Designing a minibinder against the DNA repair protein RadC

An arginine stands out on the surface we are looking at today, with a charged tip, a long hydrocarbon stem and an aromatic patch beside it. It belongs to our target, the DNA repair protein RadC from Eubacteriales, and the sequence may cover only one domain.

Here is the target: MKVKDMENLERPREKMMFFGPKYLSDKELVAIILKSGTREKDVMMLSEEVTSHKNGGMKWLGSASVEELMKIQGLGCAKASVIVAAIELGRRVTVTKTVAHGNIQGLKQVIEIFMARLSKMKKEVFNIVMLDAKGNIIGIDEVSVGDLTSSIVHPRETFYSAVKKSASSIICVHNHPSGDPTPSDEDIDTTKKLAKAGKILGINLLDHVVIGDGKYFSMKEKGII

And here is the starting design, a 63-residue minibinder: MSEEEQILEILLMILRVLFRKFLRRVAEGGGTIEEDWNIFIRNLRIALRIFFDDDDDDDDDDD

Modelled complex:
């Protein structure tokens, strides 16, 4: 390693190569993604504007559209699209990694996945996580996408995929767009009905988790099932 | 996938699970075949209500 290389270790790409991605700040990561700045803004200035707390910082960035990003001076369609594509790819890799590693899949890992995917959704989305006898995730299925008053979660529809994949157990997950994960009476009644249905099929309902904005509610932790 | 296919898959799974339980009870010999059959039929009725009857709010407990 040359003395000149040590002077360049503050540059994001060099820092990535030498120390790995965990040593980079959020704006340094965005700088690598953007590659270059513009005539008026260097790449670090542009990256700071993308990651700043103006609209919630990194939380806003996680759900920002191409059009929203283009409102930042210096971000055209190309740069904004690269950012959105990188975030979407990261989301997909996270889901794939969890499925591939599935043998130590605790409730916390399920919550992390679905908090990232669902906490900002504007509609209720009901998912099942299907597990084999060893507790490995063998699939995730979206059972329904409803309006705000949707209560159409039926045992037949919920368990259909689990039956086809020969799942040993499932975890149910849905979100409240309000951000409040407190279950309704209908959520609780549905959970009890699904648990009963699962016992009949020999496909246990291990938990039902409601995702809010940075919070969750576990039916199992609260003794409802 | 059609609703008819979904119904058939769930029905076949219910029958498979419950009939295997029936056969296991018969092999273990704890009751008569008629008693084991009545347990199978009761469980089948409960399962059909849960999976195919959307508006059943009565007490499902028969004890």
């Amino acid at each position: 390693m040359k003395v000149k290389d040590m002077e360049n270790l503050e540059r994001p790409r060099e820092k990535m190569m030498f120390f790995g991605p965990k040593y980079l700040s959020d704006k340094e990561l965005v700088a690598i993604i953007l590659k270059s700045g513009t005539r008026e803004k260097d790449v670090m200035m542009l990256s700071e504007e993308v990651t700043s707390h103006k609209n919630g910082g990194m939380k806003w960035l996680g759900s920002a559209s191409v059009e929203e990003l283009m409102k930042i001076q210096g971000l055209g369609c190309a740069k904004a699209s690269v950012i959105v594509a990188a975030i979407e790819l990261g989301r997909r890799v996270t889901v794939t990694k969890t499925v591939a590693h599935g043998n130590i899949q605790g409730l916390k890992q399920v919550i992390e996945i679905f908090m990232a995917r669902l906490s900002k959704m504007k509609k209720e989305v009901f998912n099942i996580v299907m597990l084999d006898a060893k507790g490995n995730i063998i699939g995730i299925d979206e059972v329904s996408v409803g309006d705000l008053t949707s209560s159409i979660v039926h045992p037949r529809e919920t368990f259909y995929s689990a039956v086809k994949k020969s799942a040993s157990s499932i975890i149910c997950v849905h979100n409240h767009p309000s951000g409040d994960p407190t279950p309704s009476d209908e959520d609780i009644d549905t959970t009890k009905k699904l648990a009963k249905a699962g016992k009949i099929l020999g496909i246990n309902l291990l938990d039902h988790v409601v995702i809010g904005d940075g919070k969750y509610f576990s039916m199992k932790e609260k003794g409802i099932i | 996938m059609s609703e008819e296919e979904q119904i058939l898959e769930i029905l076949l799974m219910i029958l498979r699970v419950l009939f295997r339980k029936f056969l296991r009870r018969v092999a273990e010999g704890g009751g008569t075949i008629e008693e084991d059959w009545n347990i199978f039929i009761r469980n089948l009725r409960i399962a059909l209500r849960i999976f195919f009857d959307d508006d059943d709010d009565d007490d499902d407990d028969d004890d």

Every structure here is a model, and every verdict on binding is a prediction drawn from such models, with nothing measured.

That arginine is the target's Arg156. It shares a helix with Pro155, Phe159, Tyr160, Val163 and Lys164, while another helix supplies Lys196, Ala197, Ile200 and Leu201. The binder meets them with two helices followed by an acidic tail. We compare each candidate with the current lead, which at first is the starting design.

1. We begin with Lys21 to Gln, in the binder's first helix, and predicted binding is unchanged. Neither side chain makes a lasting contact with the target in these models, so removing the positive charge has little to act on. The starting design remains the current lead.

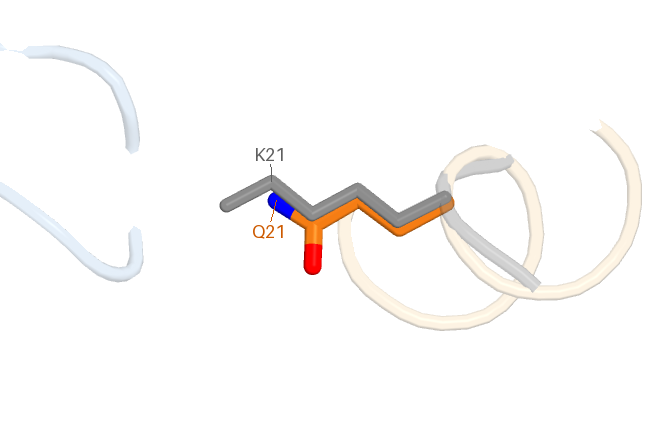
Lys21 to Gln, with the old binder overlaid on the new pose, the old side chain gray and the new one orange; target residues, blue in these close-ups, are too distant to appear. These views use one predicted model apiece and draw its polar contacts as dashes; only those that persist from model to model count as bonds in the text.

2. This candidate combines Gln6 to Arg with Asp36 to Pro, and the calculation rates it about level with the current lead. In the first helix, Gln6 lies against the target's Arg156, Glu157 and Tyr160; arginine keeps Tyr160 and forms a salt bridge with Glu157. Meanwhile the binder's Ile10 loses touch with Arg156, and its Glu9 shifts from Tyr160 to Lys164. Position 36, in the second helix, stays clear of the target. Gains and losses may cancel, and neither substitution is kept.

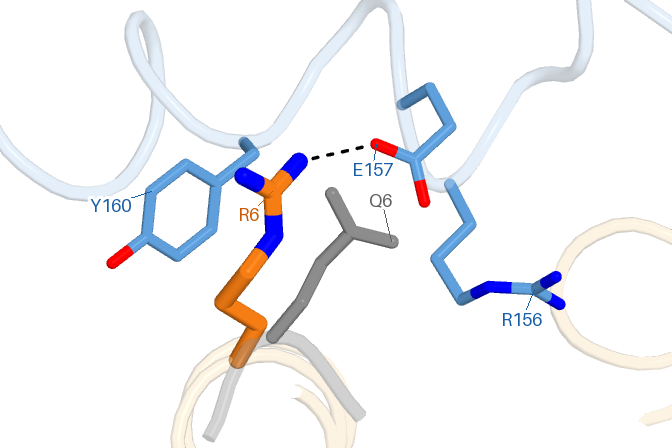
Gln6 to Arg, shown with the target's Arg156, Glu157 and Tyr160.

3. With Glu3 to Asn and Phe51 to Leu, predicted binding is weaker. Originally Glu3 forms a salt bridge with the target's Arg156. Phe51, in the second helix, nestles among Pro155, Phe159, Ala197, Ile200 and Leu201, and its backbone hydrogen-bonds to Arg156. The candidate has no reliable modeled placement. Leucine may underfill the ring's space, but we cannot separate that from the loss of the acid. We discard both.

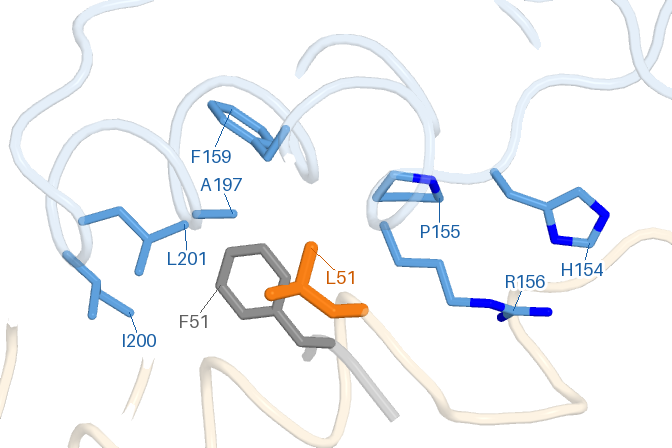
Phe51 to Leu, with target residues including Pro155, Arg156, Phe159 and Leu201.

4. Ile10 to Phe, together with Lys21 to Gln, is expected to enhance affinity. Where isoleucine meets only the target's Arg156, the ring also reaches Phe159, Tyr160 and Val163. Gln21 now hydrogen-bonds to the backbone of Ile200. Nearby, the binder's Glu9 gains a hydrogen bond to Tyr160 and its Met13 reaches Tyr160 and Lys164, although Glu3 loses its salt bridge. Since Gln21 alone made no difference, the ring is the likelier cause, but the new hydrogen bonds may help. This becomes the current lead, with both substitutions.

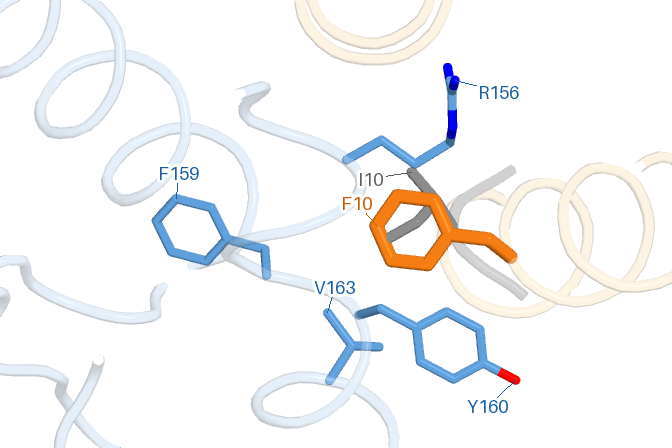
Ile10 to Phe, beside the target's Arg156, Phe159, Tyr160 and Val163.

5. Next is Glu9 to Trp, which is disfavored by the calculation. This first-helix glutamate hydrogen-bonds to the target's Tyr160, whereas tryptophan simply leans against it. Other contacts disappear too: the binder's Met13 with Tyr160, its Ile14 with Leu201, and its Asp54 hydrogen bond with His154. The bulky ring may unsettle the wider fit, and Glu9 stays.

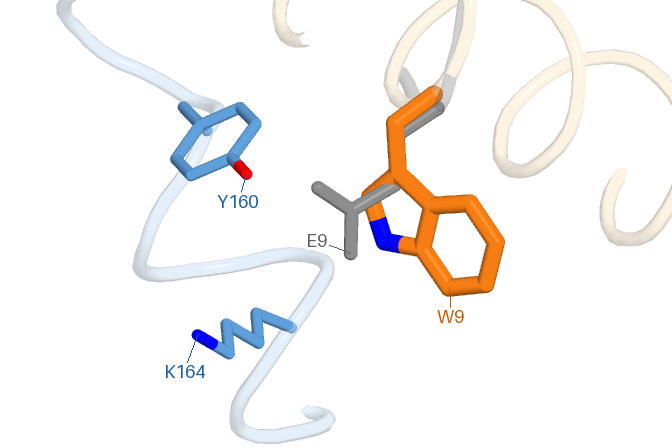
Glu9 to Trp, near the target's Tyr160 and Lys164.

6. For Ile50 to Leu, predicted binding is essentially the same. Both of these second-helix side chains rest against the target's Lys196 and Ala197, with leucine trading Pro155 for Lys193. They are equal in size and similarly hydrophobic, so this spot seems to tolerate either branching pattern. We keep Ile50.

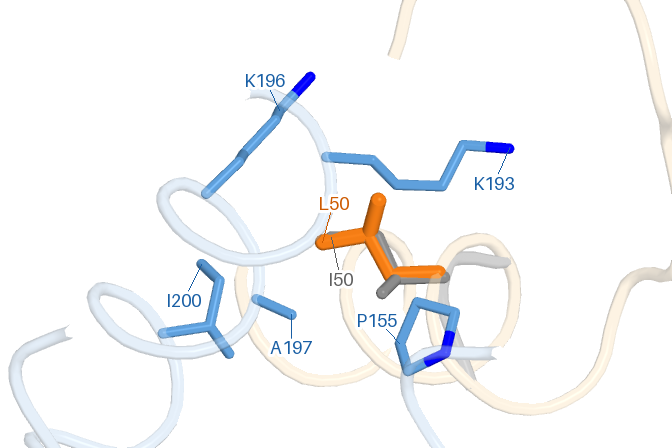
Ile50 to Leu, among the target's Pro155, Lys193, Lys196, Ala197 and Ile200.

7. Now we take Gln6 to Arg by itself, and predicted binding is stronger. In the current lead, Gln6 only grazes the target's Tyr160. Arginine lies along that ring and forms a salt bridge with Glu157, while the binder's Glu9 pairs with Lys164. These gains apparently outweigh the binder's Glu3 coming close to the like-charged Glu157. Candidate 2 had a different background and also carried Pro36, and either could explain its neutral result. Arg6 joins the current lead.

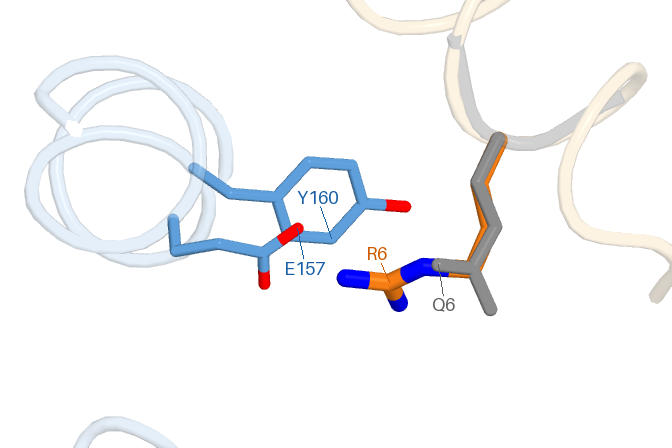
Gln6 to Arg, with the target's Glu157 and Tyr160.

8. Met13 to Val is expected to reduce affinity sharply. From the first helix, the long, flexible methionine spreads across the target's Tyr160, Val163 and Lys164. Valine reaches only Val163, and a new contact between the binder's Glu9 and Lys164 does not compensate. Hydrophobic character alone seems insufficient here without length. Met13 is retained.

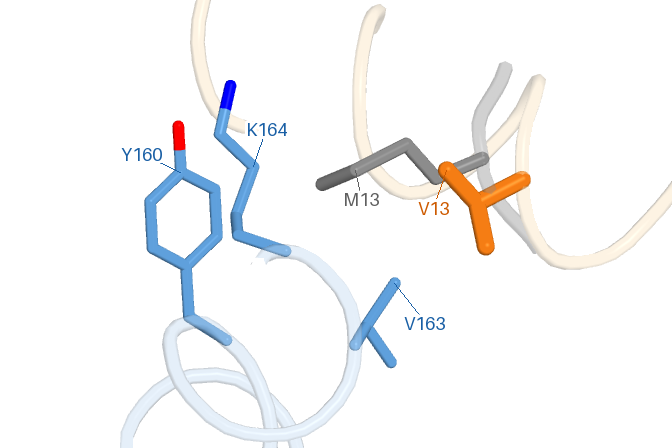
Met13 to Val, facing the target's Tyr160, Val163 and Lys164.

9. The pair Asn43 to Pro and Phe52 to Leu makes predicted binding much weaker. In the current lead's second helix, Asn43 just brushes the target's Ile200, and Phe52 lies against Arg156. The candidate cannot be placed with confidence. Proline can disrupt a helix, and leucine lacks a flat aromatic face to offer an arginine, so either could be responsible. Neither goes forward.

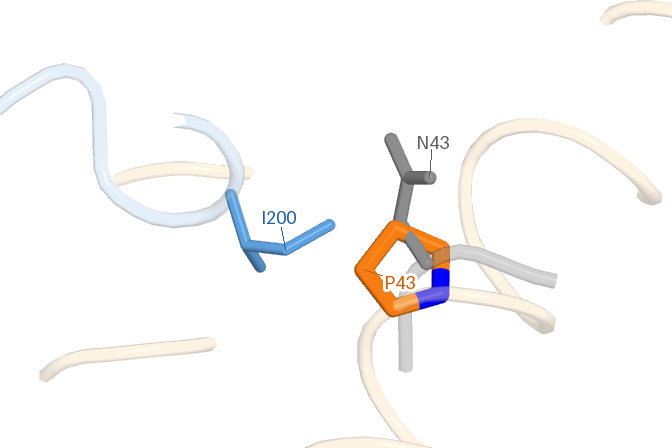
Asn43 to Pro, overlaid on the earlier design's pose, with the target's Ile200.

10. When we make Arg6 to His along with Phe10 to Leu, predicted binding is reduced. Histidine still touches the target's Tyr160 but forms no salt bridge with Glu157. Leucine keeps Arg156 and Tyr160 while giving up Phe159 and Val163, and the binder's Ile7 loses Arg156. Both replacements are smaller, and both may contribute. The current lead stands.

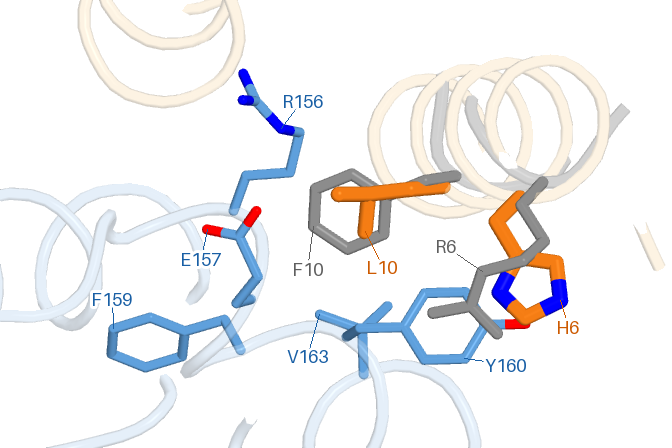
Arg6 to His and Phe10 to Leu, with the target's Arg156, Glu157, Phe159, Tyr160 and Val163.

11. Phe51 to Trp is strongly disfavored by the calculation. Phenylalanine sits between the two target helices, with Pro155, Arg156 and Phe159 on one side and Ala197 and Leu201 on the other. With tryptophan, no dependable pose emerges. We can infer that the larger ring system is a poor match for a closely fitted pocket, and we keep Phe51.

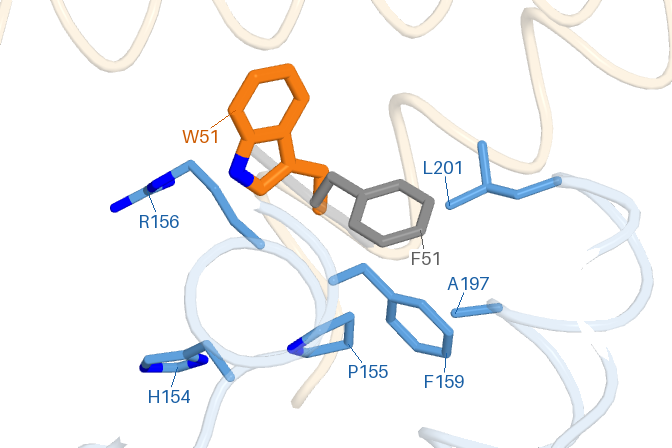
Phe51 to Trp, with target residues including Pro155, Phe159, Ala197 and Leu201.

12. Arg6 to Ala gives weaker predicted binding. Alanine is too short to reach the target's Glu157 or Tyr160, and the salt bridge from the binder's Glu9 to Lys164 goes as well. Glu3 no longer crowds Glu157, but that relief seems to count for less. This supports a role for arginine's length and charge, and Arg6 stays.

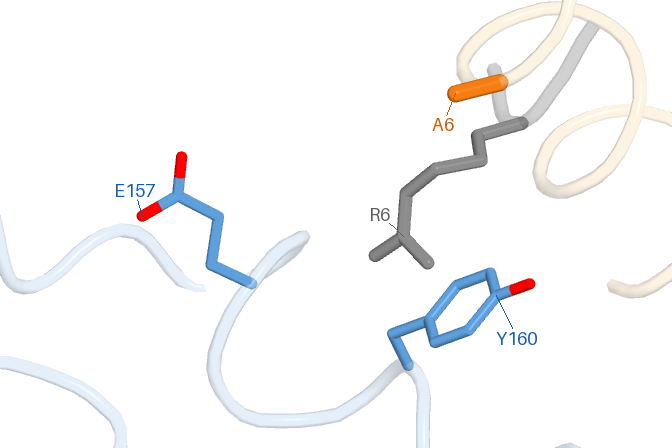
Arg6 to Ala, opposite the target's Glu157 and Tyr160.

13. Glu3 to Gln leaves predicted binding about where it was. Near the start of the first helix, glutamate sits close to the target's Glu157, while glutamine has no persistent partner. Removing like charges sounds useful, but the repulsion may be small at the edge of the site, where water can screen it. The substitution is not adopted.

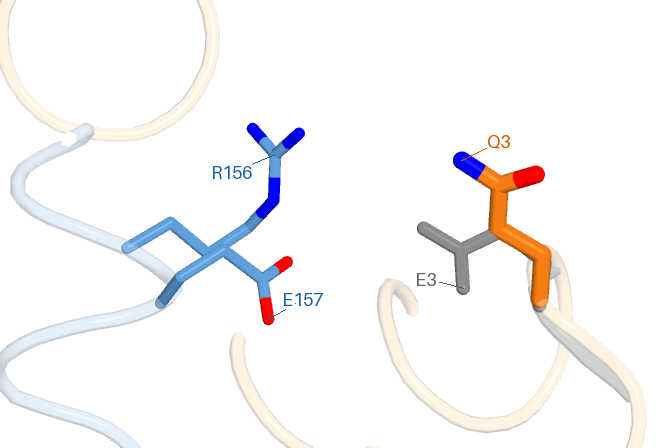
Glu3 to Gln, near the target's Arg156 and Glu157.

14. With Phe10 to Arg, predicted binding is far weaker. The new arginine touches the target's Arg156 and Tyr160 and even forms a salt bridge with Glu157, but it abandons Phe159 and Val163. The binder's Arg6 also loses Tyr160, and its Ile7 loses Arg156. An ion pair seems a poor exchange for covering this hydrophobic patch, which isoleucine and leucine also failed to reach. Phe10 remains.

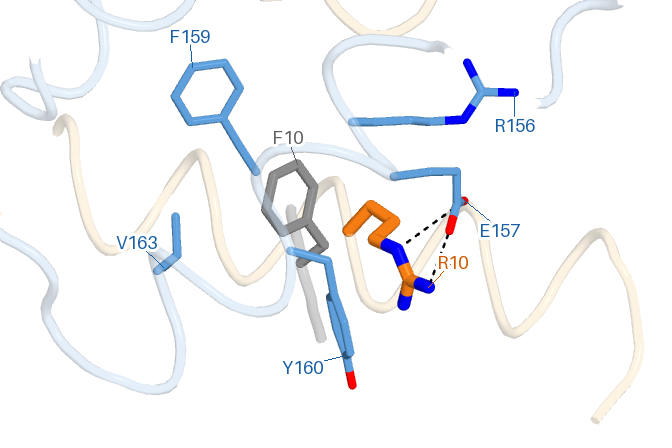
Phe10 to Arg, with the target's Arg156, Glu157, Phe159, Tyr160 and Val163.

15. Phe51 to Gln is expected to reduce affinity greatly. A polar amide replaces the ring lodged against the target's Pro155, Phe159, Ala197 and Leu201, and again the model finds no trustworthy arrangement. Taken with the tryptophan and, less cleanly, the leucine candidate, this suggests that the pocket selects for both shape and nonpolar character. We hold on to Phe51.

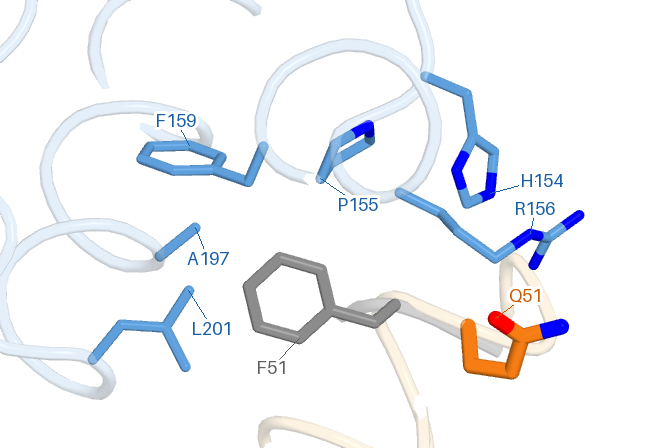
Phe51 to Gln, overlaid on the earlier design's pose, with target residues including Pro155, Phe159, Ala197 and Leu201.

16. For Ala47 to Leu, predicted binding is greatly improved. Alanine, one helical turn before Phe51, hardly reaches the target's Ile200. Leucine settles against Ala197, Ile200 and Leu201, and the binder's neighboring Ile46 gains contact with Lys196. The larger side chain probably fills space left open over a hydrophobic surface. This candidate becomes the current lead.

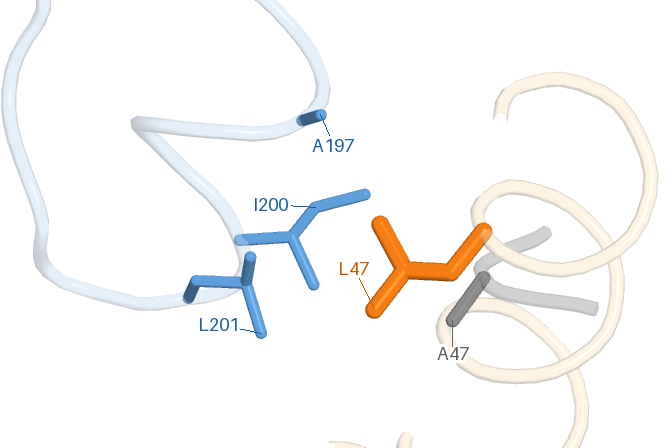
Ala47 to Leu, against the target's Ala197, Ile200 and Leu201.

17. Val17 to Ile, combined with Asn43 to Gln, brings no clear change in predicted binding. In the first helix, isoleucine keeps valine's contact with the target's Leu201 and adds Val163. At position 43, either amide rests against Ile200. These modest extensions appear to be tolerated together, but the added contact brings no evident benefit, and we keep neither.

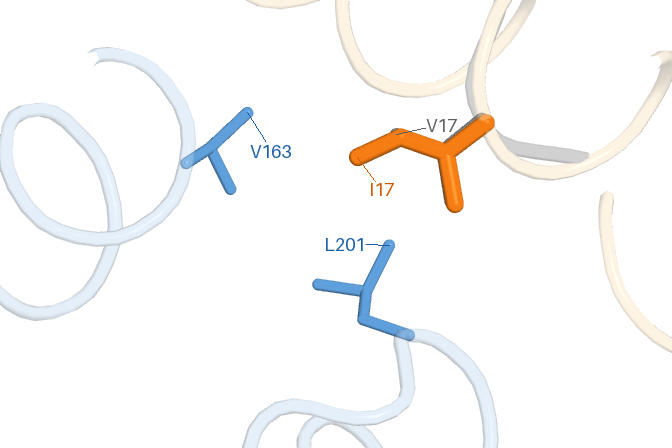
Val17 to Ile, beside the target's Val163 and Leu201.

18. Asp56 to Ser is neither favored nor disfavored by the calculation. This aspartate, in the binder's acidic tail, has no consistent partner on the target, and serine only skims Lys193. Little seems to depend on so loose an approach, and the current lead is unchanged.

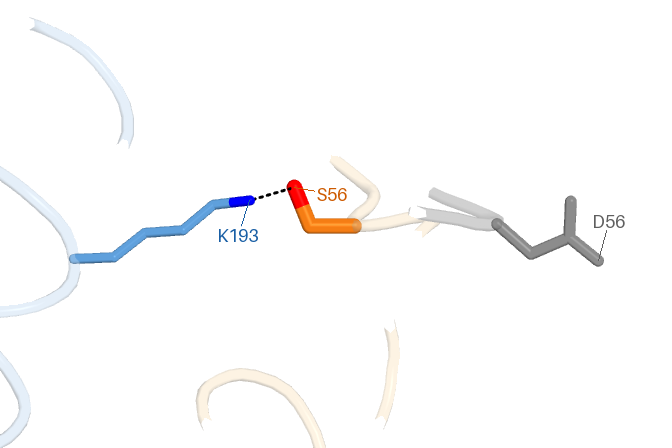
Asp56 to Ser, with the old binder overlaid on the new pose, near the target's Lys193.

The best design overall is candidate 16, carrying Gln6 to Arg, Ile10 to Phe, Lys21 to Gln and Ala47 to Leu. Its modeled interface is confident, and its predicted binding is far stronger than that of the starting design.

Here is its sequence: MSEEERILEFLLMILRVLFRQFLRRVAEGGGTIEEDWNIFIRNLRILLRIFFDDDDDDDDDDD

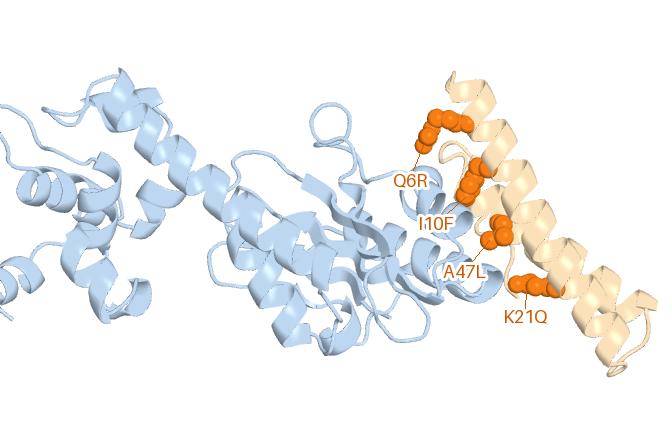
The final complex, with the target pale blue, the binder pale orange and the side chains that differ from the start shown as orange spheres.

So what does this target want? The predictions favor a well-fitted hydrophobic core across its two helices. On the binder, that means phenylalanine at 51 in the pocket lined by Pro155, Phe159, Ala197 and Leu201, with leucine at 47 covering Ala197, Ile200 and Leu201. It also means an aromatic ring at 10 reaching Phe159 and Val163, and a long nonpolar side chain such as methionine at 13, spanning Tyr160 to Lys164.

Around that core, the predictions favor glutamate at binder position 9, paired with the target's Tyr160 and Lys164, and arginine at 6. The final model keeps that arginine against Tyr160, although its salt bridge with Glu157 is no longer seen. Binder positions 3, 17, 50 and 56 appear to tolerate modest changes. The calculations argue against shortening 6 or 13, placing a charge at 10, adding bulk at 9, pairing proline at 43 with leucine at 52, and making 51 either larger or polar.